Q: What is the target?

A: It is RecQ-mediated genome instability protein 2, and the binder is a nanobody. All structures and binding effects here are predictions, not experimental findings.

Q: The target sequence is: MAGDAPGPPVKVLAAQLRGAVRGAGGTWLLGRAEAGRAPLRLRAVWMQGTVLEVERGGARGGSARLQDGSGPFTVLGVEEVPKGRPCLSAGKYVMVMGVVRSCSPEPILRAIKMTDLSENPVHKNMWSLEVEDLQRVIP

The starting nanobody, numbered sequentially along its chain, is: QLQLVESGGGLVQAGGSLRLSCTASGSMGAAGWFRQGPGKEREFVAVISASGTSTYYVDSVKGRFTISRDNAKNTLYLQMNSLKSEDTAVYYCAAKGYYSPDFHYWGKGTRVTVSS

This is the structural model for those sequences.
Amino acid sequence: MAGDAPGPPVKVLAAQLRGAVRGAGGTWLLGRAEAGRAPLRLRAVWMQGTVLEVERGGARGGSARLQDGSGPFTVLGVEEVPKGRPCLSAGKYVMVMGVVRSCSPEPILRAIKMTDLSENPVHKNMWSLEVEDLQRVIP
Amino acid sequence: QLQLVESGGGLVQAGGSLRLSCTASGSMGAAGWFRQGPGKEREFVAVISASGTSTYYVDSVKGRFTISRDNAKNTLYLQMNSLKSEDTAVYYCAAKGYYSPDFHYWGKGTRVTVSS
């Protein structure tokens, strides 16, 4: 019925999310036409990126603008989640679990979980390949 | 919960070869091998994408190690050639789920000892 429970968080790149359209129940539909597959329904996502700019405090609970090589995205509420404040530093490579608030012109997420991944470069080197490959495999 | 079991470790002379296997109880996302040498922290060795089309290696093993997978058997492999004493370690299979963000699932490891 309309308002189906959201699925688990989907791994995505910023460029992929920019093309998503609003779905039912606060979800978004991520197109996979290039792979000949049905759209993915998502609400929560996993994203990774390098912190470009930060804003501390304010009504939105701290924010960071990140980029993952496919484009920029903004994460809100960073100070409101565990381990979020250490991630508010330009140059850090971080992982974010978040709820998609909007997709264009630049994706905006509200953070649920954040993790600093800067210590191991494998994360950054493999992320885009992992995301693109997995979207071809997920039903 | 995904269970991973490594096999194929053992004692081998420098310059020799070994093939490690890792059998999973179900489908794996990106999967890889890590190792921990004596007195050292665990380090990344190799990773392969869910479909098997993309790989990434630590510099010290490039050209000597090859990661591969057989998704019909839920099995991950590491072919190790031209082994060096520095490759002596416990090798761990690790995998991500489709929806989990990191290498969440780990085997108990298989020991590789390279003698001179």

Where does it sit?

A: Mainly along the target's helical stretch from Val122 to Val137, where hydrophobic side chains surround the acidic Glu130 and Asp133. It also reaches target Pro8, Lys11, Trp46 and Met95.

Q: I name nanobody residues first, then the target residues they touch. Ser54, against Leu129, goes to Leu. Tyr99, against Pro8 and Ile138 with a backbone hydrogen bond to Trp46, goes to Val. How does this variant bind compared with the parent, the best design so far?

A: It is predicted to bind far more weakly, with no reliable pose. Valine may lack the ring's reach, though either edit could be responsible.

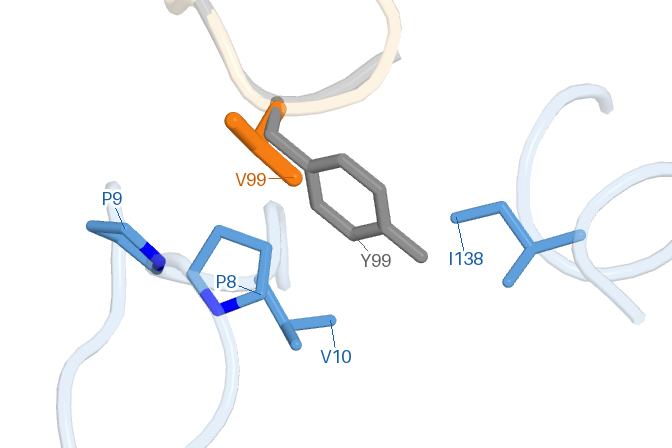
Tyr99 to Val is overlaid on the parent's pose, with the old side chain gray, the new one orange, and target Pro8, Pro9, Val10 and Ile138 blue. Here and below, any dashes link polar atoms that lie close in one sampled model; the description keeps to bonds found in a majority of the models.

Q: Ser51, hydrogen-bonded to Asp133, goes to His; Tyr56, on Val122 and Asn125, to Gln; and Pro101, on Trp46 and Met95, to Tyr. Is this a stronger binder?

A: No, it is predicted to be about equivalent, so the parent stays. His51 trades its Asp133 bonds for contact with Arg136, Gln56 bonds to Asn125's backbone, and Tyr101 adds Leu117. Nanobody Thr53 also loses its Asp133 bond, so added packing may offset lost bonds.

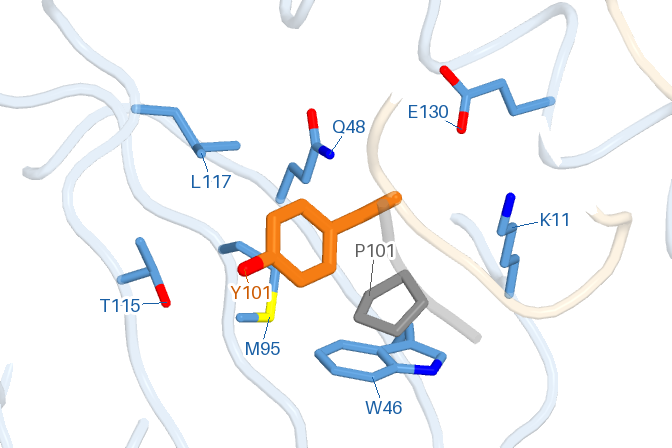
Pro101 to Tyr is shown with target Trp46, Met95 and Leu117.

Q: How does affinity compare with Thr53 to Ser at Asp133, Tyr99 to Ala at Pro8 and Ile138, and Pro101 to Thr at Trp46 and Met95?

A: Predicted affinity falls far short of the parent's, and placement is uncertain. Removing both an aromatic ring and a rigid proline may loosen that loop.

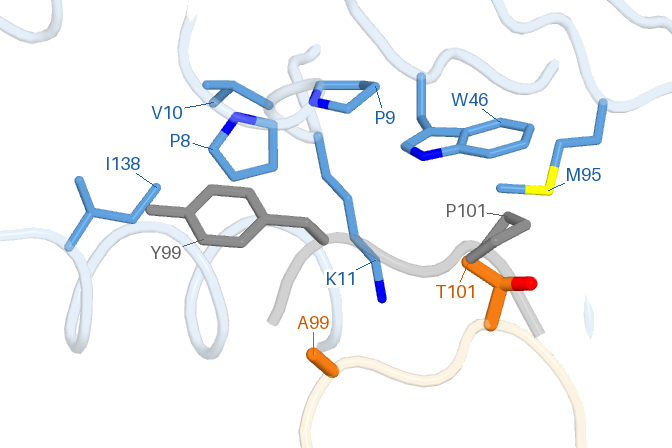
Pro101 to Thr and Tyr99 to Ala appear with target Pro8, Trp46, Met95 and Ile138.

Q: Thr53, bonded to Asp133, goes to Asp. Gly97 and Ser100, whose backbones bond to Lys11, go to Tyr and Thr. How does this variant bind?

A: Much more weakly than the parent in the prediction, without a dependable pose. Asp53 may repel target Asp133, and replacing glycine could strain the loop.

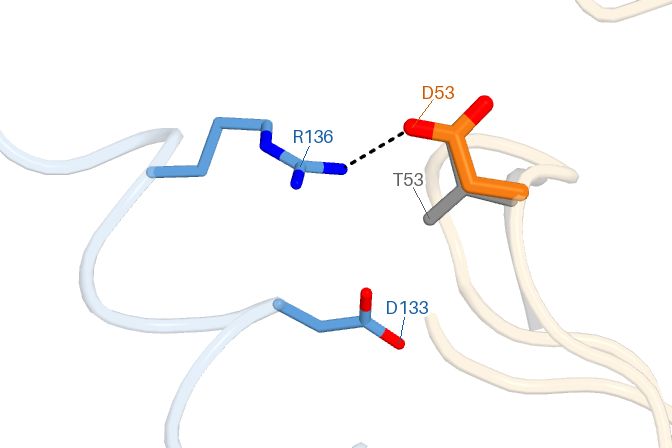
Thr53 to Asp is drawn beside target Asp133 and Arg136.

Q: Ala50, backbone-bonded to Asp133, goes to Asn; Tyr56, on Val122 and Asn125, to Thr; and Ser100, at Lys11, to Glu. Is this stronger?

A: No, far weaker as modelled, with its contacts unresolved. Threonine probably cannot cover the helix as tyrosine does, but its effect is not isolated.

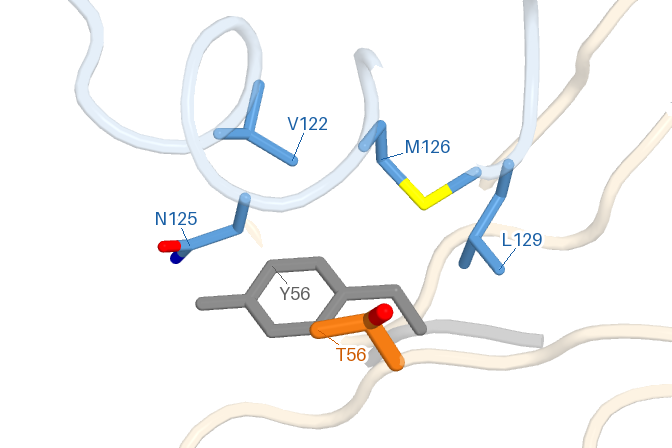
Tyr56 to Thr appears with target Val122, Asn125, Met126 and Leu129.

Q: Take Ala50 to Lys at Asp133, Tyr56 to Met at Val122 and Asn125, and Lys96, salt-bridged to Glu130, to Asn. How does affinity compare?

A: It is expected to fall short of the parent's. No trustworthy pose emerges, so contacts cannot explain the loss.

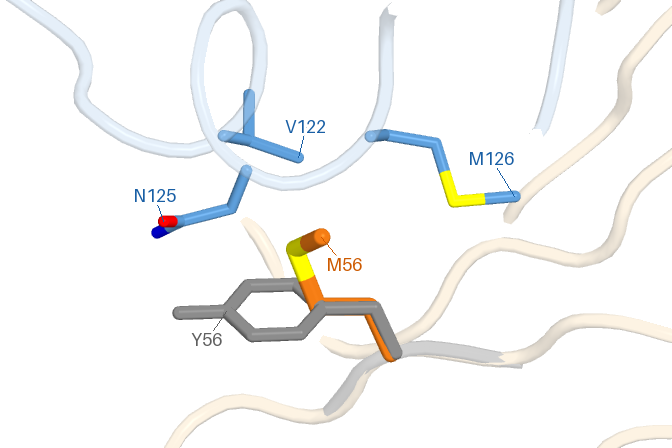
Tyr56 to Met is overlaid on the parent's pose near target Val122, Asn125 and Met126.

Q: Val47, against Met126, and Ser51, bonded to Asp133, both go to Glu. Describe the binding.

A: Computed binding is much weaker than the parent's, with no settled placement. Negative charge likely suits neither the nonpolar methionine nor the acidic aspartate.

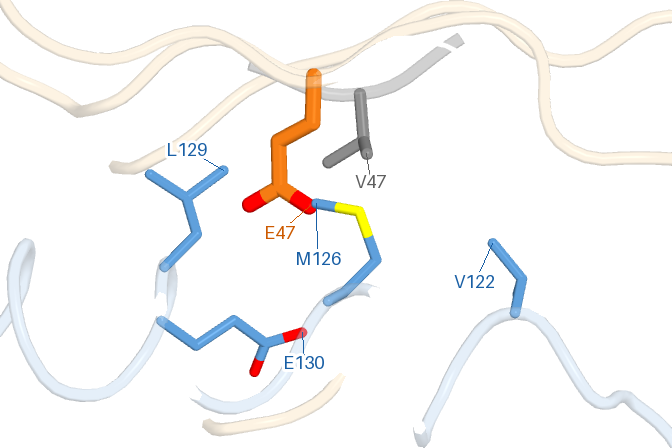
Val47 to Glu is shown among target Val122, Met126, Leu129 and Glu130.

Q: Lys96, paired with Glu130, goes to Gln; Tyr98, on Leu134, Val137 and Ile138, to Arg; and Pro101, on Trp46 and Met95, to Thr. Is this stronger?

A: No, it is predicted to be far weaker, and its pose is uncertain. Arginine's charge may sit poorly on that hydrophobic patch, though the other edits could contribute.

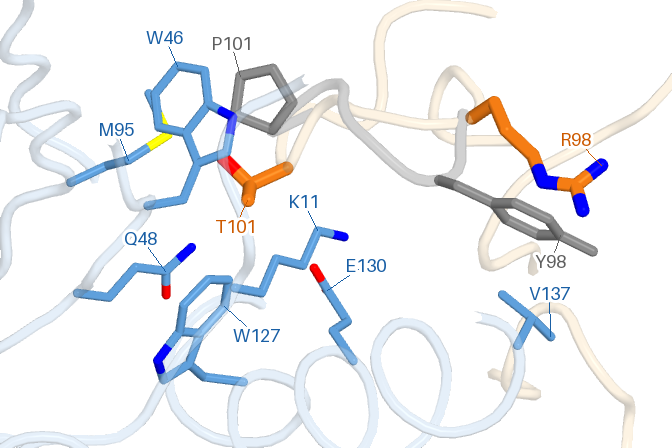
Pro101 to Thr and Tyr98 to Arg appear with target Trp46, Met95 and Val137.

Q: How does affinity compare with Thr53 to Ser at Asp133 and Pro101 to Ile at Trp46 and Met95?

A: Modelled affinity falls below the parent's, without a clear pose. Isoleucine, like threonine, branches near the backbone, which may suit position 101 poorly; Ser53 remains another possible cause.

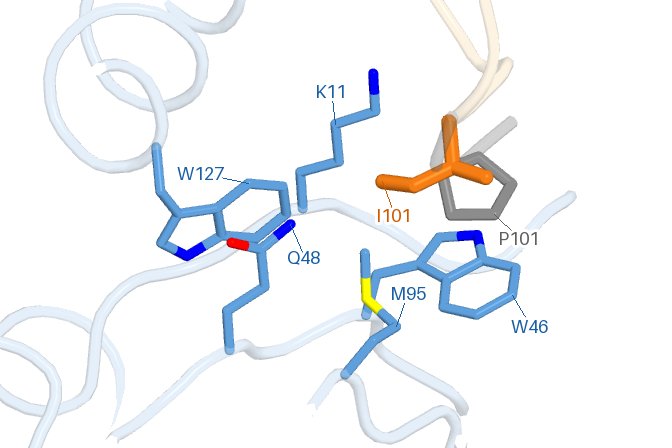
Pro101 to Ile is drawn with target Lys11, Trp46 and Met95.

Q: Ser54, on Leu129, goes to Leu; Tyr98, on Leu134, Val137 and Ile138, to Phe; and Ser100, backbone-bonded to Lys11, to Gln. How does it bind?

A: More weakly than the parent, by prediction. Leu54 and Gln100 preserve the old contacts, but Phe98 keeps only Leu134, so reduced packing at the helix end is a plausible cause.

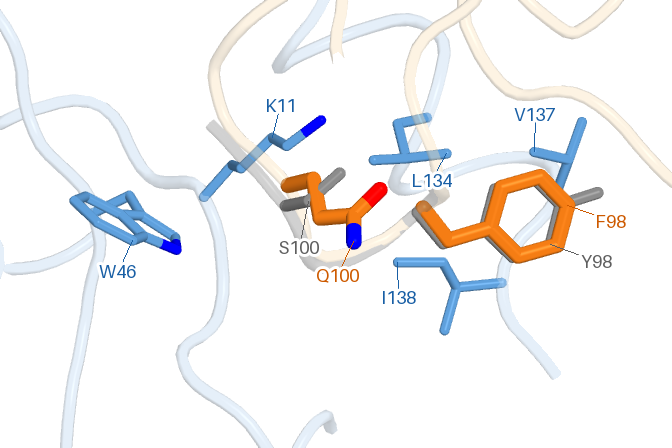
Tyr98 to Phe and Ser100 to Gln appear with target Lys11, Leu134, Val137 and Ile138.

Q: Ala50, backbone-bonded to Asp133, goes to Leu. Ser54, on Leu129, and Pro101, on Trp46 and Met95, both go to Tyr. Is this stronger?

A: Yes, it is predicted to be stronger and becomes the parent. Leu50 keeps the bond and rests against Asp133 and Val137, Tyr54 spreads across Asn125, Met126 and Leu129, and Tyr101 retains proline's partners. Larger side chains probably bury more of the helix, outweighing lost contacts such as nanobody Phe44's with Val122.

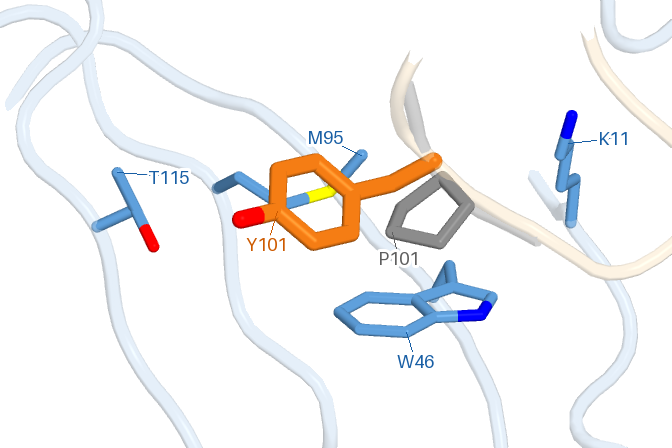
Pro101 to Tyr is shown with target Lys11, Trp46, Met95 and Thr115.

Q: Ser49, now just grazing Asp133, goes to Tyr; Ser51, bonded to Asp133, to Arg; and Ser100, at Lys11, to Val. How does affinity compare?

A: It is computed to fall far below the new parent's, with no reliable placement. Bulky replacements may crowd target Asp133 despite arginine's complementary charge.

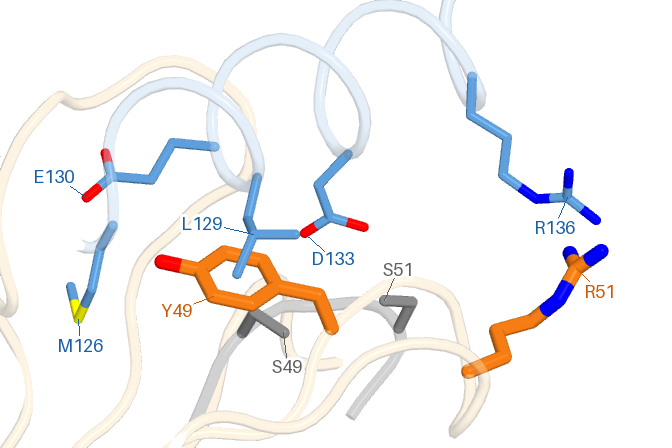
Ser49 to Tyr and Ser51 to Arg appear with target Glu130, Asp133 and Arg136.

Q: Describe binding with Ser49, at the edge of Asp133, changed to Thr, and Ser100, backbone-bonded to Lys11, to Gly.

A: Predicted binding is tighter, and both edits carry forward. The pose shifts: Thr49 hydrogen-bonds to Asp133 and touches Leu129 and Glu130, while Gly100 only brushes Lys11. Nanobody Tyr54 gains a bond to Glu132 but leaves Met126, Phe44 regains Val122, and Leu50 loses its packing. Threonine's hydroxyl and methyl may suit this partly polar spot, while glycine could let the loop adjust.

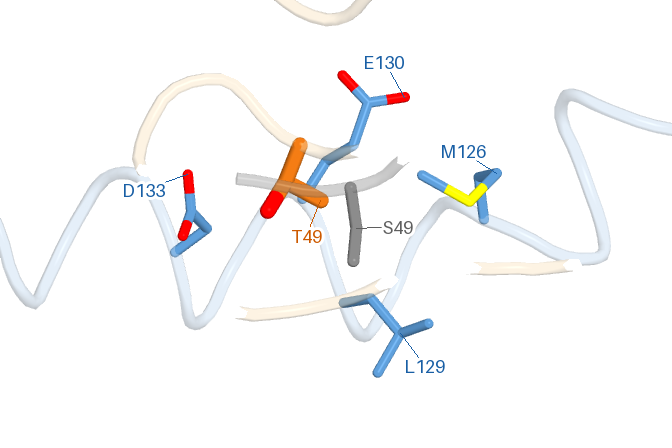
Ser49 to Thr is drawn with target Met126, Leu129, Glu130 and Asp133.

Q: Ala30, scarcely reaching Glu130, goes to Gln; Thr53, now skimming Asp133 and Arg136, to Gly; and Lys96, salt-bridged to Glu130, to Phe. Is this stronger?

A: Yes, stronger as modelled, making it the parent. Gln30 lies against Met126 and bonds to Glu130, and Phe96 meets His123. Nanobody Leu50 gains Leu134, and Gly100 and Tyr101 bond to Lys11 and Lys113 respectively, although Thr49 loses some packing. Glutamine may compensate for the lost salt bridge while the ring adds buried surface, but no edit is isolated.

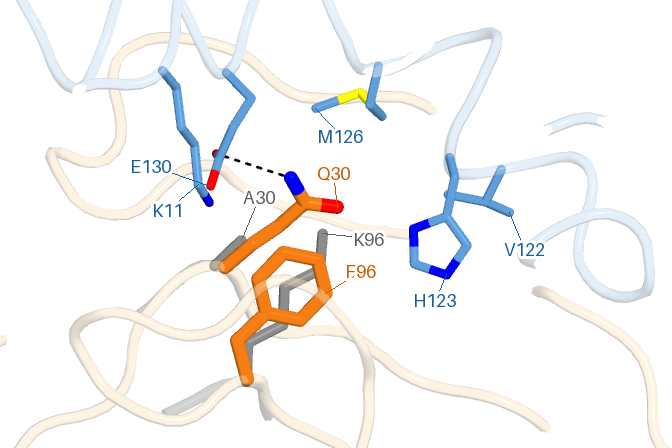
Lys96 to Phe and Ala30 to Gln appear with target His123, Met126 and Glu130.

Q: Gln30, on Met126 and bonded to Glu130, goes to Tyr. Tyr54, on Leu129 and Asp133 and bonded to Glu132, goes to Arg. How does affinity compare?

A: Predicted affinity falls far short of the parent's. Tyr30 keeps both partners but loses the hydrogen bond. Arg54 retains Leu129 and forms a salt bridge with Glu132, which apparently cannot repay the lost bonding and ring packing. Nanobody Leu50 also leaves Leu134, and Tyr101 loses a bond to Thr115.

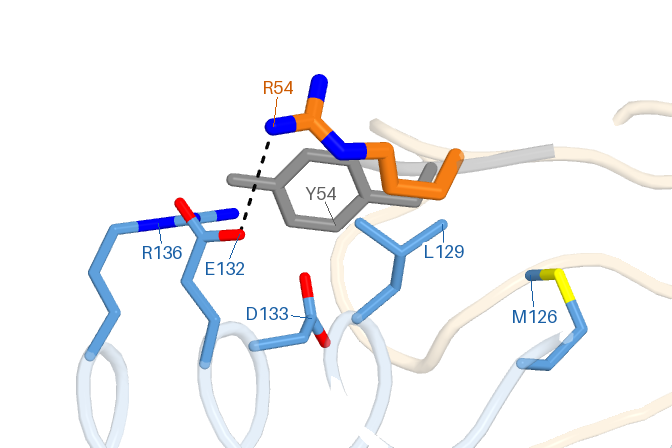
Tyr54 to Arg is shown with target Leu129, Glu132 and Asp133.

Q: Gln30, at Met126 and Glu130, and Phe96, on His123, both go to Arg. Asp102, touching Leu117 and bonded to His123, goes to Glu. How does it bind?

A: It is expected to bind much more weakly than the parent, with no dependable pose. Longer charged side chains may disrupt the fit around target His123 and Met126.

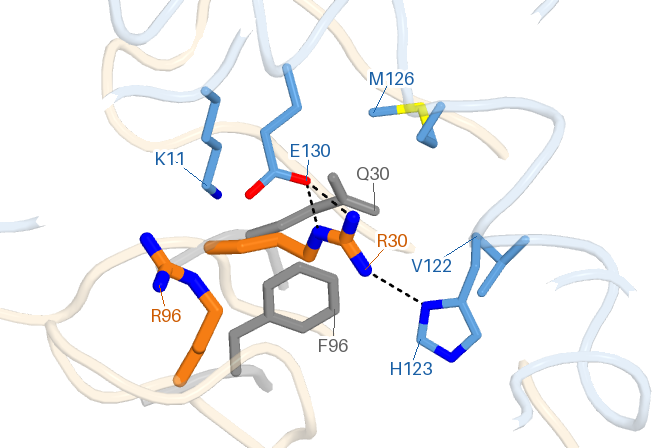
Gln30 to Arg and Phe96 to Arg appear with target His123, Met126 and Glu130.

Q: Which design is best overall?

A: The one carrying Ala30 to Gln, Ser49 to Thr, Ala50 to Leu, Thr53 to Gly, Ser54 to Tyr, Lys96 to Phe, Ser100 to Gly and Pro101 to Tyr. It is predicted to bind far better than the start, with a confidently modelled interface.

Its sequence is: QLQLVESGGGLVQAGGSLRLSCTASGSMGQAGWFRQGPGKEREFVAVITLSGGYTYYVDSVKGRFTISRDNAKNTLYLQMNSLKSEDTAVYYCAAFGYYGYDFHYWGKGTRVTVSS

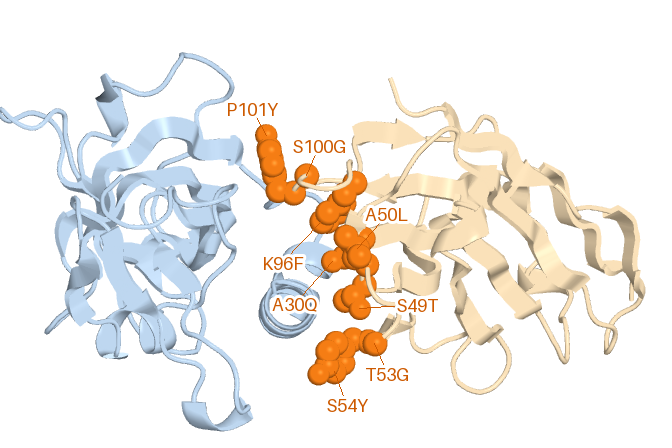
The final complex shows the target pale blue and the nanobody pale orange, with side chains that differ from the start as orange spheres.

Q: What does this target want from a binder?

A: The predictions favor hydrogen bonds from uncharged groups to its acidic helix: nanobody Thr49, Ser51 and the Leu50 backbone to Asp133, Gln30 to Glu130, and Tyr54 to Glu132.

Around these they favor hydrophobic and aromatic packing. Nanobody Phe44, Val47, Tyr54 and Tyr56 together cover Val122, Met126 and Leu129. Nanobody Phe96 and Phe103 meet His123, which also bonds to the nanobody's Asp102. In the same loop, Tyr99 covers target Pro8 and Tyr101 spans target Trp46, Met95 and Leu117. Glycine is accommodated at nanobody positions 53 and 100.

They disfavor variants with acids at nanobody positions 47, 51 or 53, bulk at both 49 and 51, small residues at 99, threonine or isoleucine at 101, or arginine replacing an interface ring. Because the edits come in groups, these individual preferences remain inferences.